Side-chain swaps in a minibinder designed against PhnC

The target is PhnC, a bacterial phosphate-import ATP-binding protein, and the sequence used may be only one domain of it.

Target sequence: MRYRRNSAVTLAGVDLRVPDGQTVALIGTNGAGKSTLLRCLVRLVEPTDGTITIAGAVVTGASRRALRAIRRDVGFVFQRFHLIPRLSAFHNVVHGAMGRHGNRCAWPATAPASVRTEAMECLARVGLADHAARRVDALSGGQQQRVAIARMLMQRPRIILADEPVASLDPVTAHTVMDLLCAIAAERGVTVIVALHQIDLALRYADRVVGLRNGRVEFDSLMAECDRDRLDAVYTGAFG

The site combines a nonpolar stretch around the target's Met98, the aromatic residues Phe78 and His82, and a basic patch formed by Arg64, Arg68 and Arg71. The binder, a helical protein of 65 residues, meets it mainly with its second helix.

Starting binder: MTIKEQIKIIKKALKKARKENDFEEFAENYGGLLFAFYYFFDTEEIAKLYKEYEREYEEWKKKNQ

The two are predicted to dock like this:
Amino acid sequence: MRYRRNSAVTLAGVDLRVPDGQTVALIGTNGAGKSTLLRCLVRLVEPTDGTITIAGAVVTGASRRALRAIRRDVGFVFQRFHLIPRLSAFHNVVHGAMGRHGNRCAWPATAPASVRTEAMECLARVGLADHAARRVDALSGGQQQRVAIARMLMQRPRIILADEPVASLDPVTAHTVMDLLCAIAAERGVTVIVALHQIDLALRYADRVVGLRNGRVEFDSLMAECDRDRLDAVYTGAFG
Amino acid sequence: MTIKEQIKIIKKALKKARKENDFEEFAENYGGLLFAFYYFFDTEEIAKLYKEYEREYEEWKKKNQ
């Protein structure tokens, strides 16, 4: 597996530099390395080789303290693994403040009042203020992903990493969630790297498309300069 | 409640999941919290605990598919 961000050094084929404020779509089939690349960026998976730099801070080899500081600025949106289904939307959103306010935010009752207020604001931003008290397992898949986005917003991130955030959603709901994510990113000038398996979503929402196949970058192009046949080839494996 | 006390509760719950060979209840009640502790606090103890749980949960899921 290969990795990088804001690095001039590559080990065996991934060399990727992302400007601030850009939305980058990682595309490719399952097993192409999209999820692993994202997780390596914040060392949820340990990179074997190479250098990762985020906003001037070296991630590879960073101490646990330095890594925690980096992670506070990096919001990570997963499909569903990180929500706690038996807890309310509000409780899940409050968890996003743990980086800034500590383990007091494991429970709404011990969280600072400012955090509880901010959690309601984040829920309102994703259109779920009226569902704050609902258990996550009682929400639709699209609503659950909006809870995950609200929780990520509690971090006040400079960078959003999203690992197939709409893969389990019907097409209409997937567009609603992607519209929301991209609107928030534009509003706040936040860099986004999103793993997508559908080319149509990448074409619609990304400034730049990076195609992965077998853990290697096969394609890296601005959307305005995009060769659509090449994008299809990444998904079909027709690259020579 | 301190993070040490919360980790103790999580360890007890994980021990129960191992004894019963059933990780679904643990995943539903604690999996996301343990991940949040790993992501934001990332002590050696928490990292070890999360990685052990993740490995065991994945293995359990494979056996029960």

None of these binders has been made or assayed, and all structures and binding effects are computed. Each step makes one swap in the binder and compares it with the incumbent, the best design so far.

The first step, F37V, replaces a second-helix phenylalanine that rests against the target's Met98. With the swap in place, the target is predicted to be engaged less well than by the starting design, which stays the incumbent. Valine only grazes Met98, so it is probably too short to cover the methionine as the ring does.

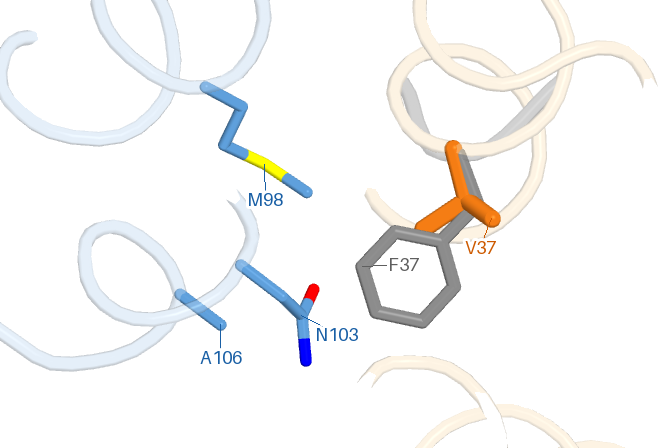
F37V beside the target's Met98, Asn103 and Ala106, with the old side chain in gray, the new one in orange and target residues in blue. Each close-up shows one of several predicted models, with close polar atoms joined by dashes; the discussion ignores those that don't recur across predictions.

Y38L changes the next residue, a tyrosine that lies against the target's Leu44, hydrogen-bonds to the backbone of Arg43 and bonds through its own backbone to Arg71. If this swap were made, binding would probably be much the same, so it is not kept. Only the Arg71 bond survives, which suggests that the tyrosine's other contacts are dispensable.

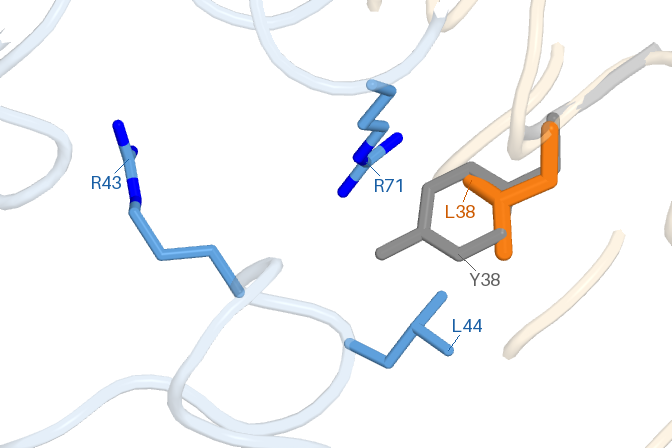
Y38L with the target's Arg43, Leu44 and Arg71.

I3V shortens a first-helix isoleucine that leans on the target's Asn103. It would seem that the swap leaves predicted affinity lower, and Ile3 stays. Valine still meets Asn103, so the contacts do not explain the drop.

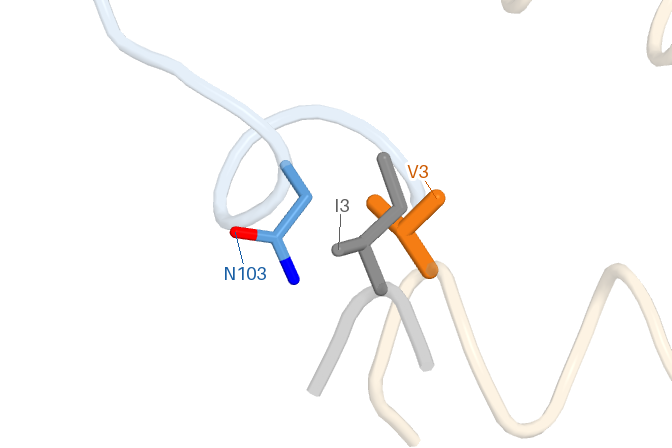
I3V with the target's Asn103.

F41Y adds a hydroxyl to a second-helix ring that sits against the target's Met98, Gly102 and Asn103, at a position whose backbone bonds to Arg68. Computed affinity turns out lower, and the swap is dropped. Tyrosine keeps the other contacts but trades packing against Asn103 for a hydrogen bond to its backbone. That bond may not repay the cost of taking the hydroxyl out of water.

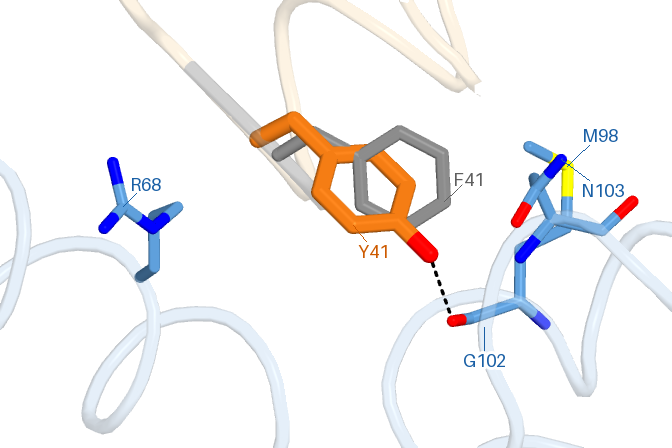
F41Y with the target's Arg68, Met98, Gly102 and Asn103.

Y38Q returns to the tyrosine that contacts the target's Arg43, Leu44 and Arg71. This swap is expected to make the binder hold the target less well, and it is discarded. Like leucine, glutamine retains only the backbone bond to Arg71, so lost contacts cannot separate the two. The position may simply prefer a largely nonpolar side chain.

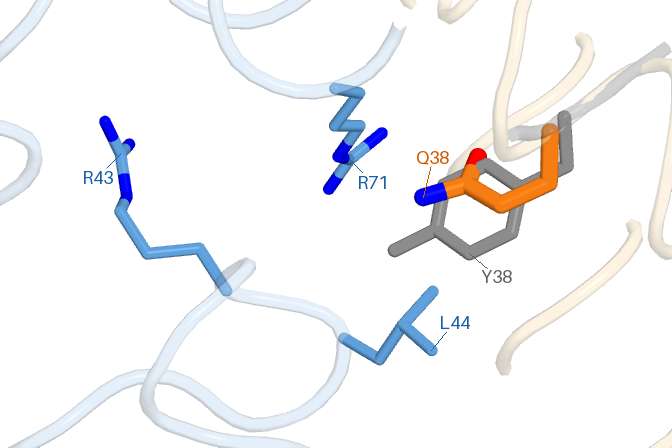
Y38Q with the target's Arg43, Leu44 and Arg71.

T43D puts a negative charge in the binder loop after the second helix, where threonine skims the target's Arg64. The modelled variant engages the target less well than the incumbent and is set aside. The new aspartate is likewise only marginally in touch with Arg64. The binder's Asp42 settles against Arg64 but loses its salt bridge to Arg71, and Phe41 loses its backbone bond to Arg68. The extra charge appears to disturb existing pairings without forming its own.

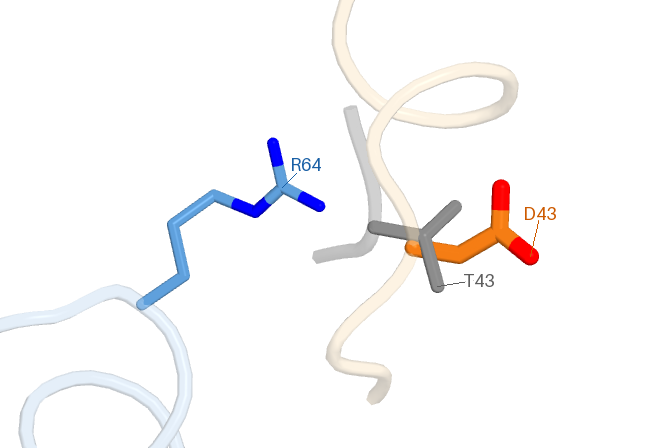
T43D with the target's Arg64.

M1T replaces the binder's first residue, which has only a glancing contact with the target's Asn103. Binding would probably be unaffected, and the incumbent stands. Threonine is just as loosely placed, so little seems to be gained or lost.

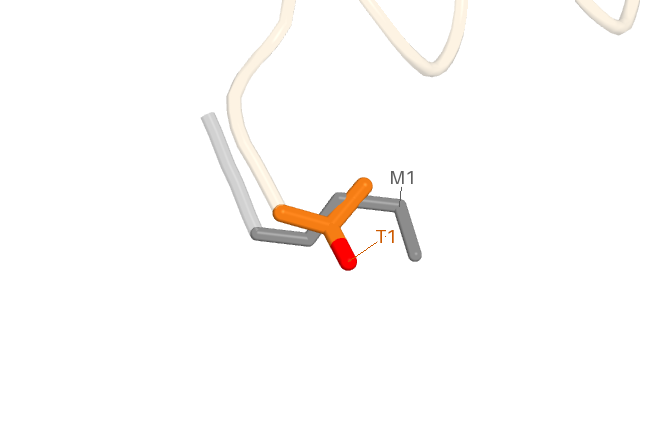
M1T, with no target residue near enough to be drawn.

L33W enlarges a second-helix leucine that brushes the target's Ile84, His95, Met98 and Ala106. Predicted affinity appears higher, and this design becomes the incumbent. Tryptophan nestles against the target's Ile84, Leu87, His91, His95 and Trp107. Its broad ring system likely fills a hollow of aliphatic and aromatic side chains that leucine cannot span.

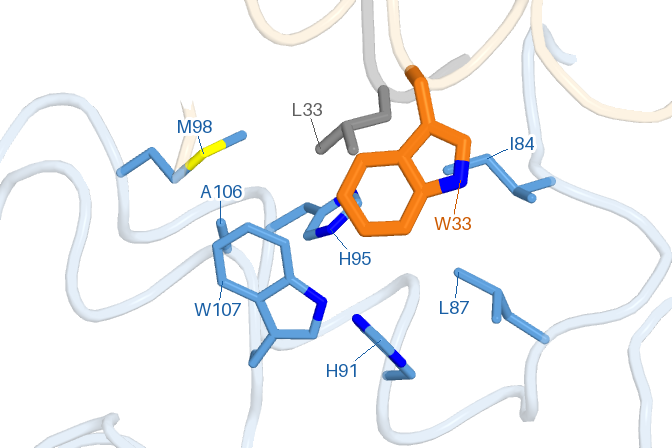
L33W with the target's Ile84, Leu87, His91, His95 and Trp107.

Q6N shortens a first-helix glutamine that, in the new incumbent, lies against the target's Trp107. Computed affinity comes out lower, so Gln6 is retained. Asparagine scarcely reaches Trp107 or Asn103, and the binder's Met1 also leaves Trp107 while gaining a backbone bond to Asn103. Glutamine's extra length probably helps keep this end of the binder against the tryptophan.

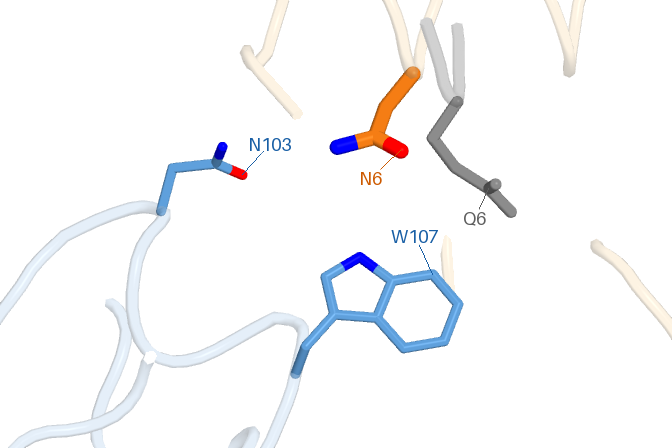
Q6N with the target's Asn103 and Trp107.

M1S revisits the terminal methionine, which now rests on the target's Trp107. The swap is predicted to make the binder hold the target better, and it joins L33W in the incumbent. Serine makes only faint contact with Trp107 in this model, so the contacts do not account for the gain. The neutral result for threonine predates Trp33 and is not directly comparable.

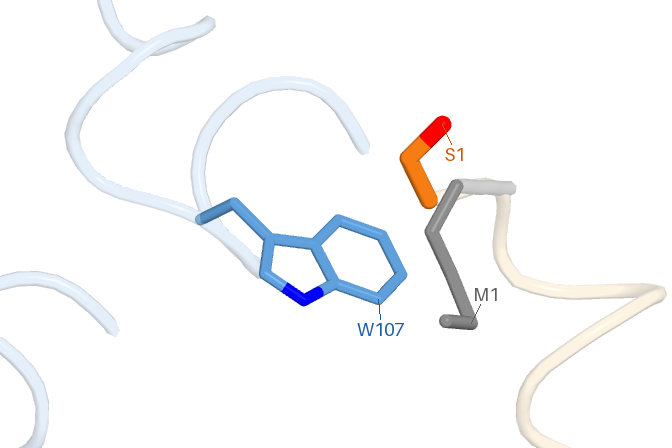
M1S with the target's Trp107.

T2S removes a methyl group from the adjacent binder residue, which just reaches the target's Trp107. The target is predicted to be engaged about as well as by the incumbent, and Thr2 stays. Serine is equally peripheral, suggesting that the methyl contributes little.

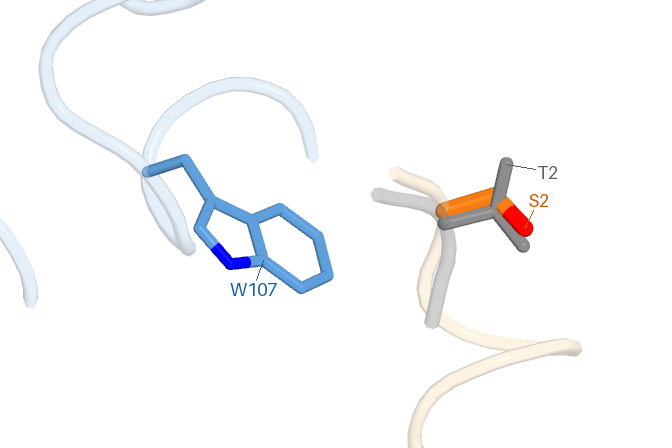
T2S with the target's Trp107.

A36W replaces a second-helix alanine that, in the incumbent, lightly touches the target's His95 and Met98. Binding would probably be improved, and the swap is carried forward with L33W and M1S. Tryptophan lies against the target's Phe78, His82 and Arg151 and hydrogen-bonds to the backbone of His82, while the binder's Asp42 gains a backbone bond to Arg64. The indole seems well matched here, offering a flat face to aromatic and cationic neighbours along with a hydrogen-bond donor.

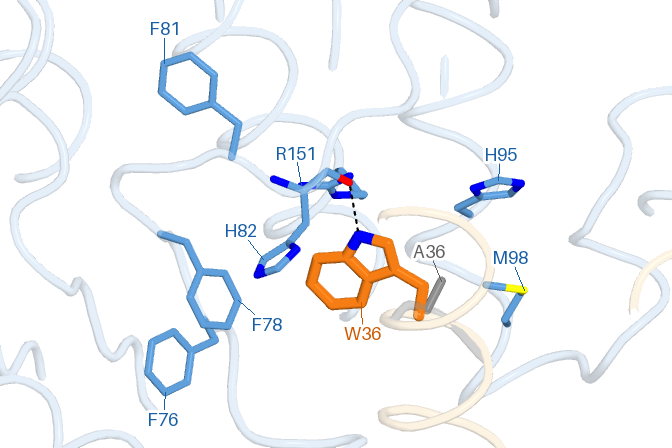
A36W with the target's Phe78, His82 and Arg151.

W33I puts a branched aliphatic residue in place of the tryptophan, now seated among the target's Ile84, Leu87, His91, His95, Ala106 and Trp107. It would seem to leave predicted affinity lower, and it is not adopted. Isoleucine reaches only His95 and Met98, and the binder's Ser1 loses its contact with Trp107. The binder's Tyr39 gains contacts with Leu44 and Arg71, apparently too little to offset the vacated hollow.

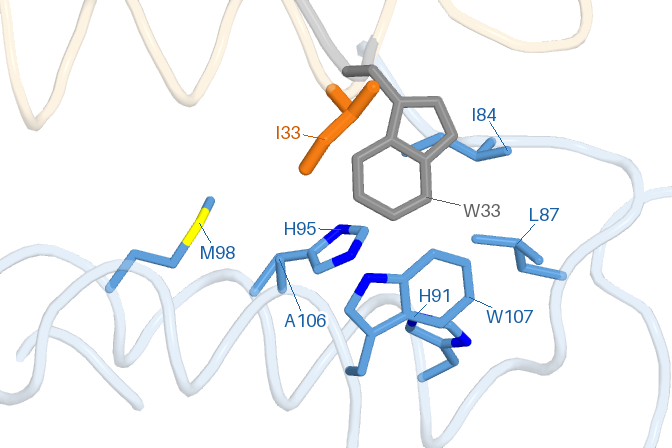
W33I with the target's Ile84, Leu87, His91, His95, Met98 and Trp107.

W33L restores the original leucine at the same spot, where tryptophan spans the target's surface from Ile84 to Trp107. Modelled affinity turns out lower, so Trp33 remains. Leucine holds on to His95 alone. The binder's Tyr39 gains the same contacts as in the previous step, and Ser1 exchanges Trp107 for a backbone bond to Asn103. Together the variants suggest that this position needs a large, flat side chain, and that being nonpolar is not enough.

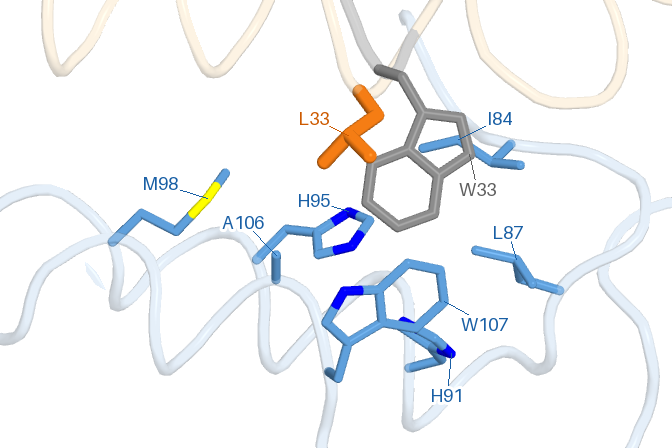
W33L with the target's Ile84, Leu87, His91, His95 and Trp107.

F40M replaces a second-helix ring set against the target's Gly96, Met98, Gly99 and Gln155. This swap is predicted to make the binder hold the target far less well, and it is rejected. Methionine only skims Arg68, Gly99 and Gln155, and the binder's Trp33 comes away from Leu87, His91 and His95. The binder's Gln6 gains contacts with Ala106, and Tyr39 with Leu44. Glycines leave the target's backbone open to a flat ring, so Phe40 probably acts as a rigid anchor that also keeps Trp33 seated.

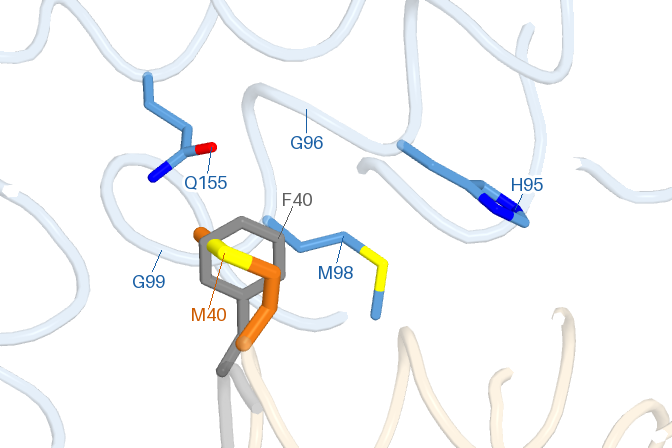
F40M with the target's Gly96, Met98, Gly99 and Gln155.

E28I removes a charge from the second helix, where glutamate grazes the target's Pro85. The target is expected to be engaged about as well as before, and the incumbent is unchanged. Isoleucine makes no firmer contact with Pro85, so the position appears marginal. The binder's Lys61 is no longer close to the like-charged Arg80 of the target, without evident benefit.

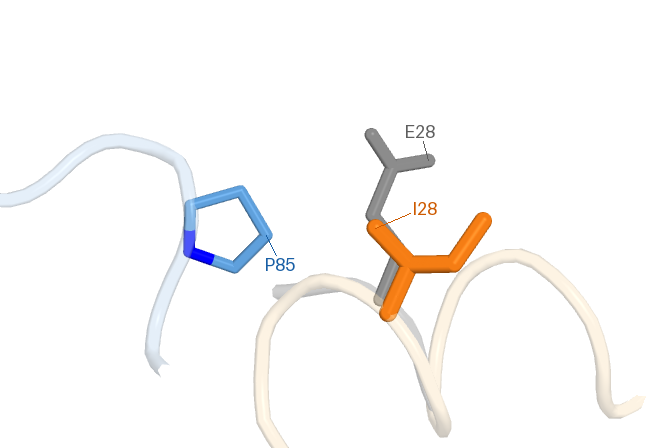
E28I with the target's Pro85.

F37Y adds a hydroxyl to the ring that covers the target's Met98. Binding would probably be little changed, so Phe37 stays. Tyrosine keeps the Met98 contact and hydrogen-bonds to the target's Asn103. The binder's Ser1 and Tyr39 gain backbone bonds to Asn103 and Arg71 respectively, while Trp33 loses His91 and Asp42 loses its backbone bond to Arg64. These changes may cancel, and the contrast with valine suggests that the ring is what matters.

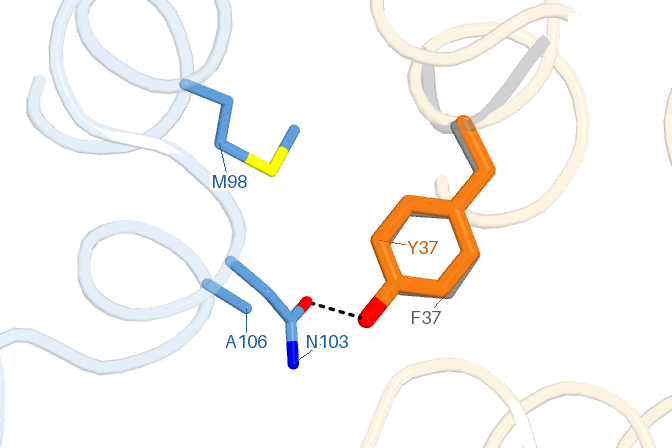
F37Y with the target's Met98, Asn103 and Ala106.

The best design overall carries M1S, L33W and A36W. It is predicted to bind far better than the starting design, and its interface is modelled with confidence.

Final binder: STIKEQIKIIKKALKKARKENDFEEFAENYGGWLFWFYYFFDTEEIAKLYKEYEREYEEWKKKNQ

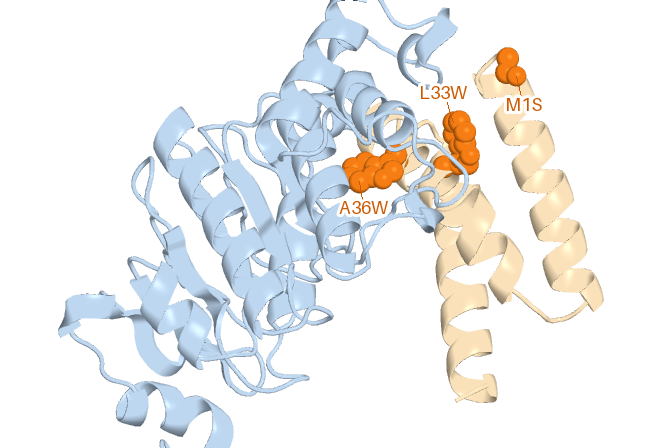
The whole final complex, with the target in pale blue, the binder in pale orange and the side chains that differ from the start as orange spheres.

For this target, the predictions favor a second helix rich in aromatic side chains. Binder position 33 does best with tryptophan in the hollow around the target's Ile84, His95 and Trp107, and position 36 with tryptophan against Phe78, His82 and Arg151. Phenylalanine is preferred at 40, over Gly96 and Gly99, and at 41, beside Met98. Position 37 accepts phenylalanine or tyrosine, and 38 accepts tyrosine or leucine. The binder's Phe35 and Tyr39 also line the interface, and its Asp42 pairs with the target's Arg64 and Arg71, though these were not varied. At the amino end, the models favor serine at 1, isoleucine at 3 and glutamine at 6, while positions 2 and 28 tolerate the swaps tried. They argue against shortening the side chains at 3, 6, 33 or 37, against glutamine at 38, tyrosine at 41 or aspartate at 43, and most strongly against replacing the ring at 40 with methionine.